Engineer: The target is a cyclase from Anaerobacillus.

Target sequence: MFSGEFIYKTKLPIKKEVAWTFFNDISNLVRITTFPKITIVSHSGTKKGSVTELDLNFFLFSKKWTLTYIDVEKGEFFTDVSDTVPFPFKSWEHTHSFEEVGEETVMFDKVKFESYVPSFIAKIGLSIMFKGRQQSLKKHLPI

Starting minibinder: DDEEKEELIKQVAKFMLSMALYLMGGDDPEVREIAKKAKKMSPEELIKLAIALMKSLAEKNPDDEELQEILAELIKAAEEALKKMQ

Structure prediction before any mutation:
Amino acid sequence: MFSGEFIYKTKLPIKKEVAWTFFNDISNLVRITTFPKITIVSHSGTKKGSVTELDLNFFLFSKKWTLTYIDVEKGEFFTDVSDTVPFPFKSWEHTHSFEEVGEETVMFDKVKFESYVPSFIAKIGLSIMFKGRQQSLKKHLPI
Amino acid sequence: DDEEKEELIKQVAKFMLSMALYLMGGDDPEVREIAKKAKKMSPEELIKLAIALMKSLAEKNPDDEELQEILAELIKAAEEALKKMQ
Repeated sequence: MFSGEFIYKTKLPIKKEVAWTFFNDISNLVRITTFPKITIVSHSGTKKGSVTELDLNFFLFSKKWTLTYIDVEKGEFFTDVSDTVPFPFKSWEHTHSFEEVGEETVMFDKVKFESYVPSFIAKIGLSIMFKGRQQSLKKHLPI
Repeated sequence: DDEEKEELIKQVAKFMLSMALYLMGGDDPEVREIAKKAKKMSPEELIKLAIALMKSLAEKNPDDEELQEILAELIKAAEEALKKMQ
């Protein structure tokens, strides 16, 4: 069992409030995530204690992912956790946080995880996913 | 135990191939056909296929330094896993 921490930075040509609102909306997360492909099974919002169920398609297989929002500060960050996260992960804690830099925002995706595989392999998978999200953002940001 | 290791190896192989297929382009009809055939493959066959696809991607994208780094690390990991199976 391997523990790790992964951070991905994304520059956004929008103000912090706009970025927070965009990423706190699950439908936007679904639209911008190209791998794995996400389908919402159930979603009751992102307030502390809210539970979301997703179906993730990896081309070769699909997995159900249940996550819980455990900490939310409007405009600043939100954190979700899961112990049903798909392989290669055993546990998952993901924080979206936002820092204003002039008229722009730097968004941080911070993932704390436990993995069945060495951490560098898990980090490569996360890098692929977040890069795909970043590229997809060009099509979907309100600019 | 050996059964748990076999299942883990199979999951790693599937995960690596899934990443390679995504990097090729998820909407490509060839990708879809490969995914259908992959469902019947052994872990060794899946890893060999993933290596071949990742090497092909590296050849087709020589100027993408970030992709080159990702593919090099994935290929190295896949080749090491294949050695342990042989």

Analyst: Every structure and effect discussed here is a computed prediction, plausible but unconfirmed by measurement.

Engineer: Does p.Val12Thr/p.Glu80Phe in the binder favour or disfavour binding?

Analyst: It strongly favours predicted binding, and both edits are kept. In helix 4, Glu80 has no lasting contact, whereas Phe80 rests against target Pro118 and Phe120. In helix 1, Thr12 meets target Phe87 as valine does. The new hydrophobic contacts probably outweigh the loss of binder Glu66's salt bridge to target Lys131, though neither edit is tested alone.

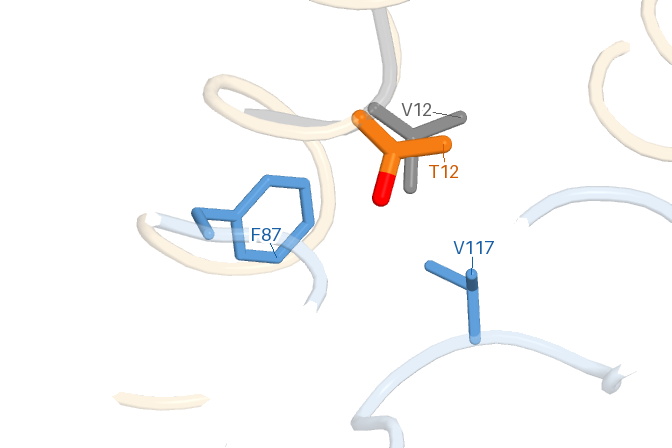
The p.Val12Thr edit beside target Phe87 and Val117, with the old side chain gray, the new one orange and target residues blue. In every panel, a dashed line is a polar contact in that particular model; some don't hold up in repeat predictions, and the text doesn't count them.

Engineer: Is p.Leu17Met/p.Leu23Phe/p.Ala77Leu an improvement on the best design so far?

Analyst: No, a large predicted regression, so it is dropped. Beforehand, binder Leu17 lies against target Leu60, Leu23 grazes target Ile128, and Ala77 meets target Ile121. The variant cannot be placed reliably, so its contacts are unknown. Larger side chains may crowd the interface.

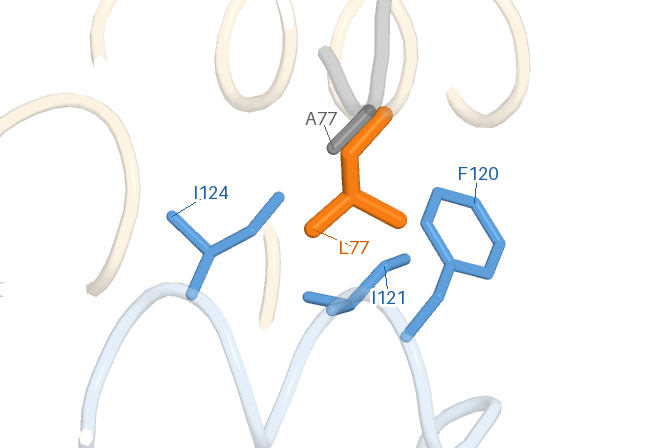
The p.Ala77Leu edit overlaid on the earlier design's pose, near target Phe120, Ile121 and Ile124.

Engineer: Does p.Asp1Gly/p.Met19Asn/p.Gly26Thr/p.Glu66Asp strengthen or weaken the complex?

Analyst: It strengthens the modelled complex and is carried forward. Loop residue Thr26 settles against target Phe59, which glycine hardly reaches, although binder Tyr22 loses that ring. Asn19 keeps methionine's contact with target Ile128 but gives up target Phe35. Neither Gly1 nor Asp66 engages the target. Binder Phe15, Leu23 and Phe80 gain contacts with target Gly125, Ile128 and Ile121 respectively, suggesting a closer fit along the target helix.

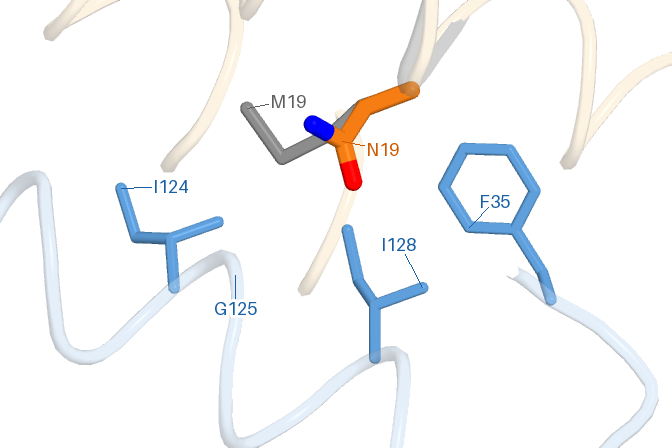
The p.Met19Asn edit with target Phe35, Ile124, Gly125 and Ile128.

Engineer: Is binding favoured or disfavoured by p.Gln11Arg/p.Met16Leu/p.Ile70Leu?

Analyst: It is predicted to be favoured, making this the best design so far. In helix 4, Leu70 retains isoleucine's contacts with target Ile128 and Lys131 and adds target Ser127. Arg11 lies against target Phe87 like the glutamine it replaces, while Leu16 loses methionine's faint touch on target Ile121. Leucine's shape may suit position 70, but the edits share the credit.

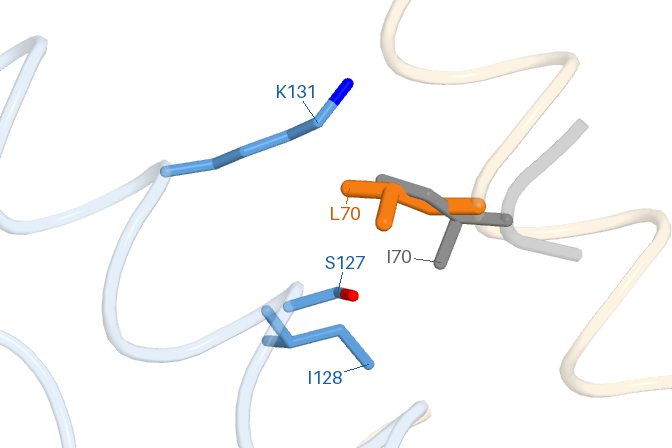
The p.Ile70Leu edit with target Ser127, Ile128 and Lys131.

Engineer: Does p.Lys14Glu/p.Leu23Met/p.Leu70Val improve binding?

Analyst: No, the prediction is a regression, and the edits are discarded. The shorter Val70 still meets target Ile128 and Lys131 but misses target Ser127. Met23 keeps the contact with target Ile128, and Glu14 leans on target Phe61, where lysine only brushes target Leu60 and Phe61. Valine's shorter reach and lower helix preference could contribute, as could the charge reversal.

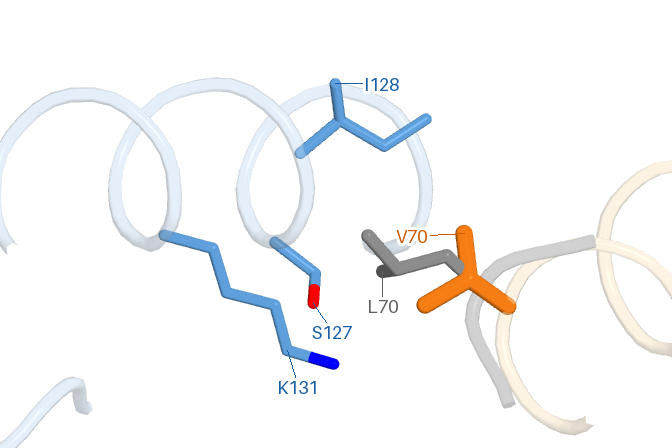
The p.Leu70Val edit with target Ser127, Ile128 and Lys131.

Engineer: Is the complex stronger or weaker with p.Arg11Ile/p.Leu17Met/p.Ser18Asn/p.Leu21Asp?

Analyst: Much weaker, as computed, so the variant is dropped. No dependable arrangement emerges for it. In the best design so far, Arg11 meets target Phe87, Ser18 hydrogen-bonds to the backbone of target Phe58, and Leu17 and Leu21 together cover target Phe59 and Leu60. Aspartate would put a charge against that greasy loop, and asparagine may not fit serine's hydrogen bond.

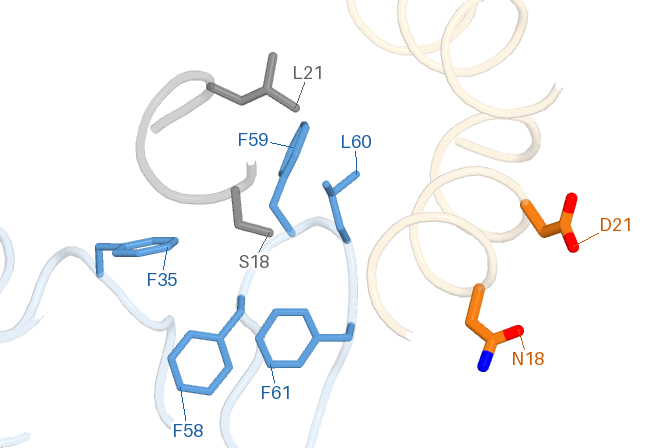
The p.Ser18Asn/p.Leu21Asp edits overlaid on the earlier design's pose, near target Phe58, Phe59 and Leu60.

Engineer: Does p.Ser18Lys/p.Leu23Phe/p.Glu73Lys favour or disfavour binding?

Analyst: It heavily disfavours predicted binding and is not kept. The edits replace the serine bonded to target Phe58, the leucine against target Ile128 and the glutamate against target Ile124. With no trustworthy placement, the cause is uncertain, but a long, charged lysine seems ill suited to serine's place beside the target backbone.

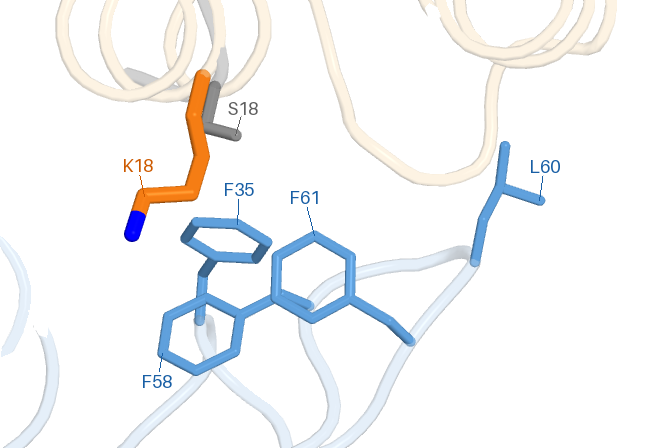
The p.Ser18Lys edit with target Phe35, Phe58, Leu60 and Phe61.

Engineer: Does p.Asn19Lys/p.Tyr22Lys/p.Ala35Met represent an improvement?

Analyst: No, a severe computed regression, and it is set aside. Before the edits, Tyr22 hydrogen-bonds to target Thr34 and nestles against target Phe35 and Ile128. Binder Asn19 also meets that isoleucine, while Ala35 skims target Leu60. The new contacts cannot be assigned with confidence, but burying lysines in this largely nonpolar patch is probably costly.

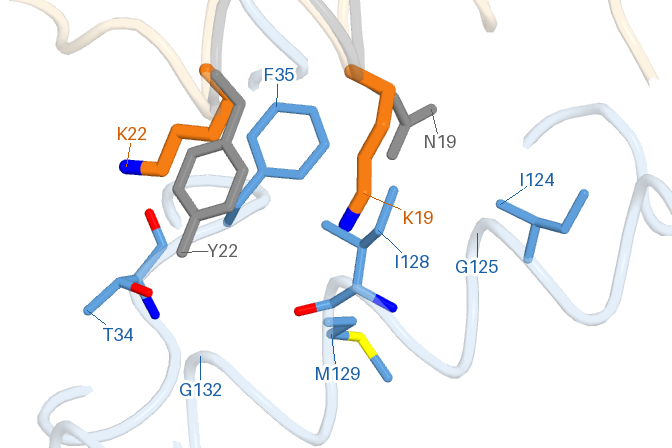
The p.Asn19Lys/p.Tyr22Lys edits overlaid on the earlier design's pose, near target Thr34, Phe35 and Ile128.

Engineer: Does p.Lys37Glu/p.Ile47Leu/p.Leu74Ile strengthen or weaken the complex?

Analyst: It strengthens the predicted complex, and all three edits stay. Ile74 meets target Ile124 as leucine does, and positions 37 and 47, in helices 2 and 3, have no stable target contact before or after. Binder Leu70 even loses target Ser127 and Lys131. The contacts do not explain this gain.

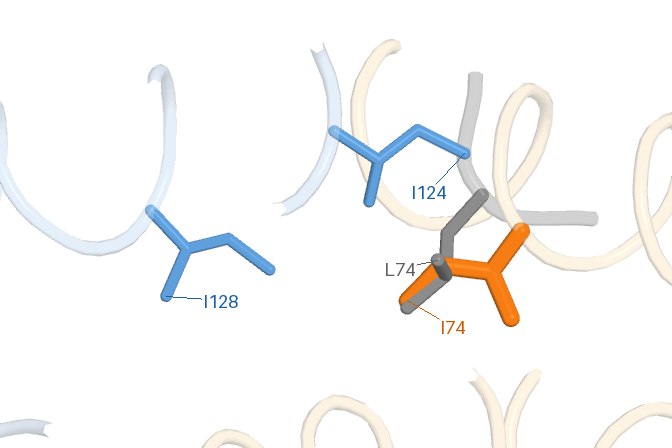
The p.Leu74Ile edit with target Ile124 and Ile128.

Engineer: Is binding favoured or disfavoured by p.Thr12Ser/p.Leu21Phe/p.Ala35Gly?

Analyst: It is disfavoured in the model, so the edits are dropped. Phe21 covers target Phe59 and Leu60 as leucine does, but Gly35 only grazes target Phe59, on which alanine rests. Ser12 loses a faint touch on target Ile121, and binder Ser18 shifts its packing from target Leu60 to Phe58. Removing small nonpolar groups may loosen the fit, and glycine may destabilise helix 2.

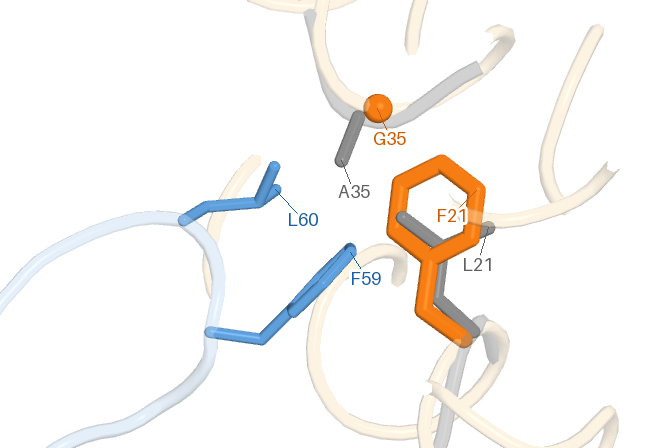
The p.Leu21Phe/p.Ala35Gly edits with target Phe59 and Leu60.

Engineer: Is p.Leu8Phe/p.Thr12Val/p.Asn19Gln/p.Ile74Leu an improvement?

Analyst: No, a predicted regression, and it is not adopted. Phe8 keeps target Phe87 and Tyr116, Gln19 keeps target Ile128, Leu74 keeps target Ile124, and Val12 sits more firmly on target Phe87. However, binder Phe15 loses that ring, and Ser18 loses its hydrogen bond to target Phe58. Added bulk may nudge helix 1 out of position.

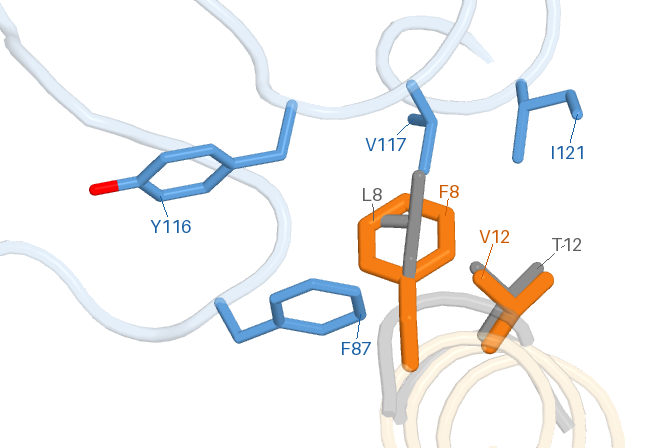
The p.Leu8Phe/p.Thr12Val edits with target Phe87, Tyr116, Val117 and Ile121.

Engineer: Is the complex stronger or weaker with p.Glu6Lys/p.Asn19Gln/p.Glu73Asn?

Analyst: Neither, as modelled, so the best design so far stands. Position 6 stays off the interface, while Gln19 and Asn73 preserve the contacts with target Ile128 and Ile124. Binder Ser18 trades its hydrogen bond to target Phe58 for packing, which suggests that the bond itself is not indispensable.

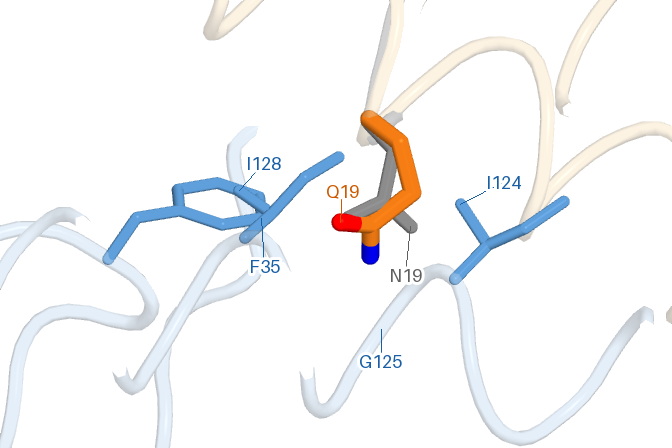
The p.Asn19Gln edit with target Phe35, Ile124, Gly125 and Ile128.

Engineer: Does p.Tyr22Phe/p.Ala77Met/p.Phe80Arg favour or disfavour binding?

Analyst: It strongly disfavours computed binding and is discarded. Arg80 loses phenylalanine's hold on target Pro118 and Ile121. Phe22 keeps the ring contacts but lacks the hydroxyl that bonds to target Thr34. Met77 adds target Phe120, yet binder Lys76 loses it, and binder Leu8 and Glu73 part from target Tyr116 and Ile124. Losing both a hydrophobic anchor and a hydrogen bond plausibly explains the drop.

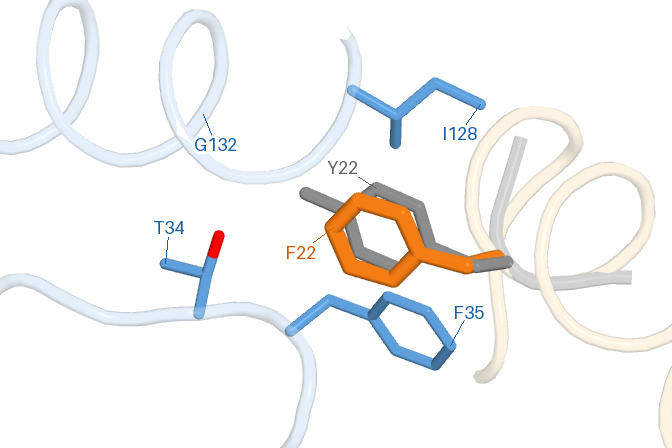
The p.Tyr22Phe edit with target Thr34, Phe35, Ile128 and Gly132.

Engineer: Does p.Asn19Asp/p.Leu23Phe/p.Ala35Glu/p.Leu70Met improve binding?

Analyst: No, it is expected to regress, so it is left behind. Asp19, Phe23 and Met70 all retain target Ile128, with Met70 adding target Ser127 and Lys131. Glu35 keeps target Phe59 and adds target Leu60, while binder Ile74 loses target Ile124. The extra contacts may not repay the cost of placing carboxylates against hydrophobic side chains.

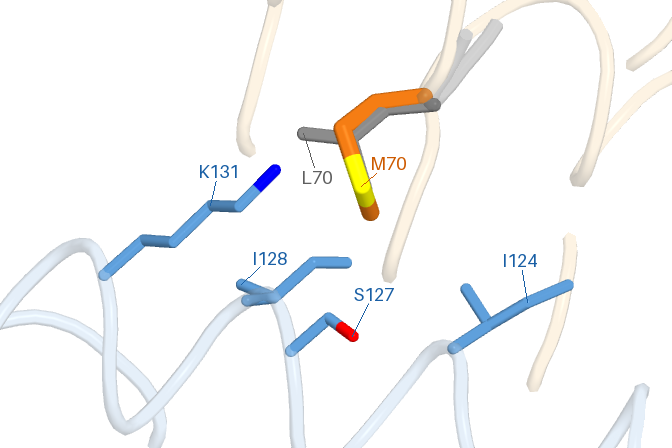
The p.Leu70Met edit with target Ile124, Ser127, Ile128 and Lys131.

Engineer: Does p.Thr26Ile/p.Arg32Lys/p.Glu73Gln strengthen or weaken the complex?

Analyst: It does neither in the prediction and is not carried forward. Ile26 still meets target Phe59, and Gln73 still meets target Ile124. Lys32 loses arginine's slight touch on target Phe59, and binder Val31 and Ala35 also leave that ring, while Ser18 gains packing against target Phe58. Positions 26 and 73 seem to tolerate side chains of similar shape.

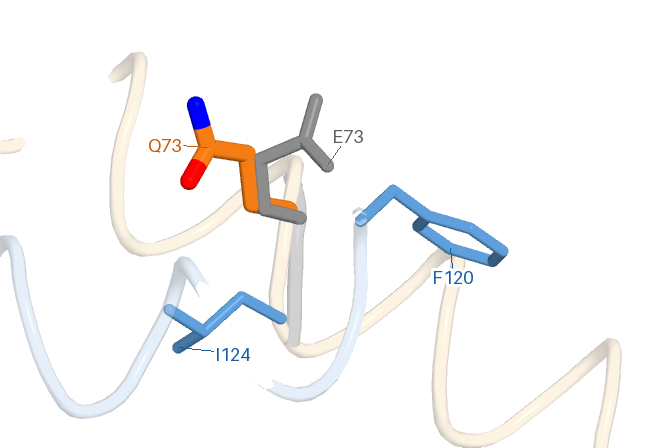
The p.Glu73Gln edit with target Phe120 and Ile124.

Engineer: Is binding favoured or disfavoured by p.Asn19Ile/p.Val31Met/p.Ala77Val?

Analyst: Predicted binding is sharply disfavoured, and the edits are dropped. Ile19 adds target Phe35 and Val77 adds target Phe120, but Met31 only skims target Phe59, where valine sits firmly. Binder Phe15, Lys76 and Phe80 lose target Phe87, Phe120 and Pro118 respectively. Branched side chains at 19 and 77 may prop the binder away from its other contacts.

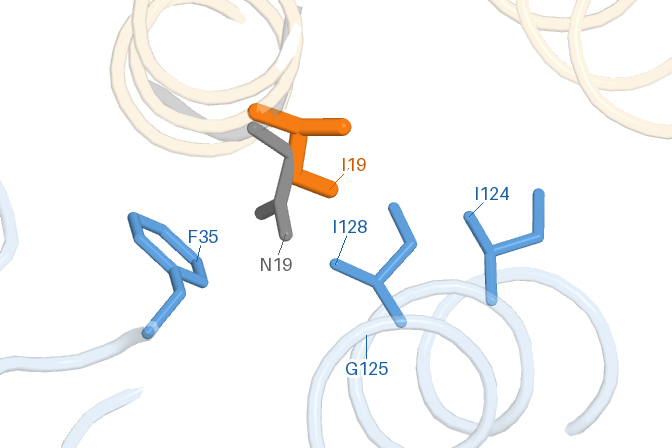
The p.Asn19Ile edit with target Phe35, Ile124, Gly125 and Ile128.

Engineer: Is p.Phe15Met/p.Tyr22Phe/p.Ala38Gly an improvement?

Analyst: No, a modelled regression, so it is not kept. Phe15 spans target Phe87, Pro88, Ile121 and Gly125, whereas Met15 holds only the proline. Phe22 again forfeits the hydrogen bond to target Thr34, and Gly38 loses a light touch on target Leu60. Any of these losses could contribute.

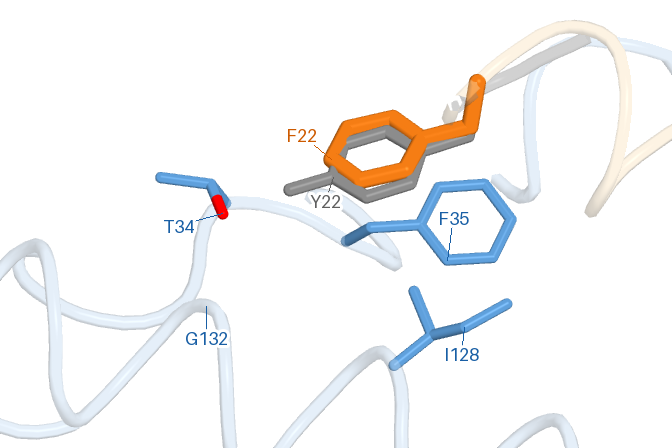
The p.Tyr22Phe edit beside target Thr34, Phe35, Ile128 and Gly132.

Engineer: Which design is best overall?

Analyst: The one completed by p.Lys37Glu/p.Ile47Leu/p.Leu74Ile, which also carries p.Val12Thr/p.Glu80Phe, p.Asp1Gly/p.Met19Asn/p.Gly26Thr/p.Glu66Asp and p.Gln11Arg/p.Met16Leu/p.Ile70Leu. It is predicted to bind far better than the starting design, with a confidently modelled interface.

Final sequence: GDEEKEELIKRTAKFLLSNALYLMGTDDPEVREIAKEAKKMSPEELLKLAIALMKSLAEKNPDDEDLQELLAEIIKAAEFALKKMQ

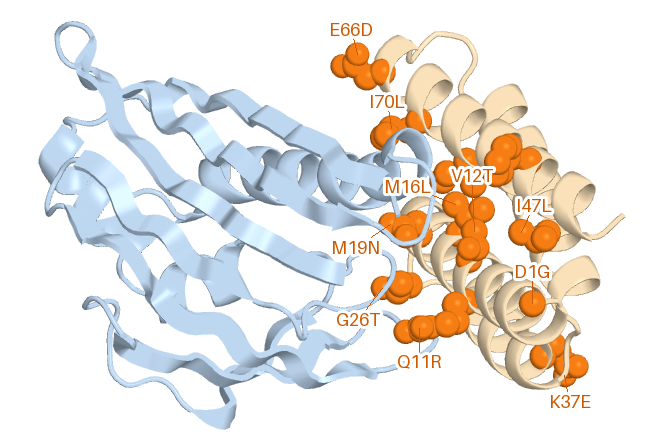
The whole final complex, with the target pale blue, the binder pale orange and side chains that differ from the start as orange spheres.

Engineer: What does this target want from a binder?

Analyst: The predictions favour a closely fitted, mostly hydrophobic face on helices 1 and 4, although grouped edits leave individual roles inferred. Aromatic residues appear to anchor it: Phe15 between target Phe87 and Ile121, Phe80 on target Pro118 and Ile121, and Tyr22 on target Phe35 and Ile128, with its hydroxyl bonded to target Thr34. The target loop from Phe58 to Leu60 suits leucines at binder positions 17 and 21, a small serine at 18, threonine or isoleucine at 26, and compact Val31 and Ala35. Along the target helix, the favoured binder residues are a neutral amide at 19, leucines at 23 and 70, isoleucine at 74 and alanine at 77.

The predictions argue against charges at 18, 19, 21, 22, 35 and 80, extra bulk at 23 and 77, and glycines in helix 2. Added contacts alone are a poor guide, since a larger side chain can gain a neighbour while the anchors lose theirs.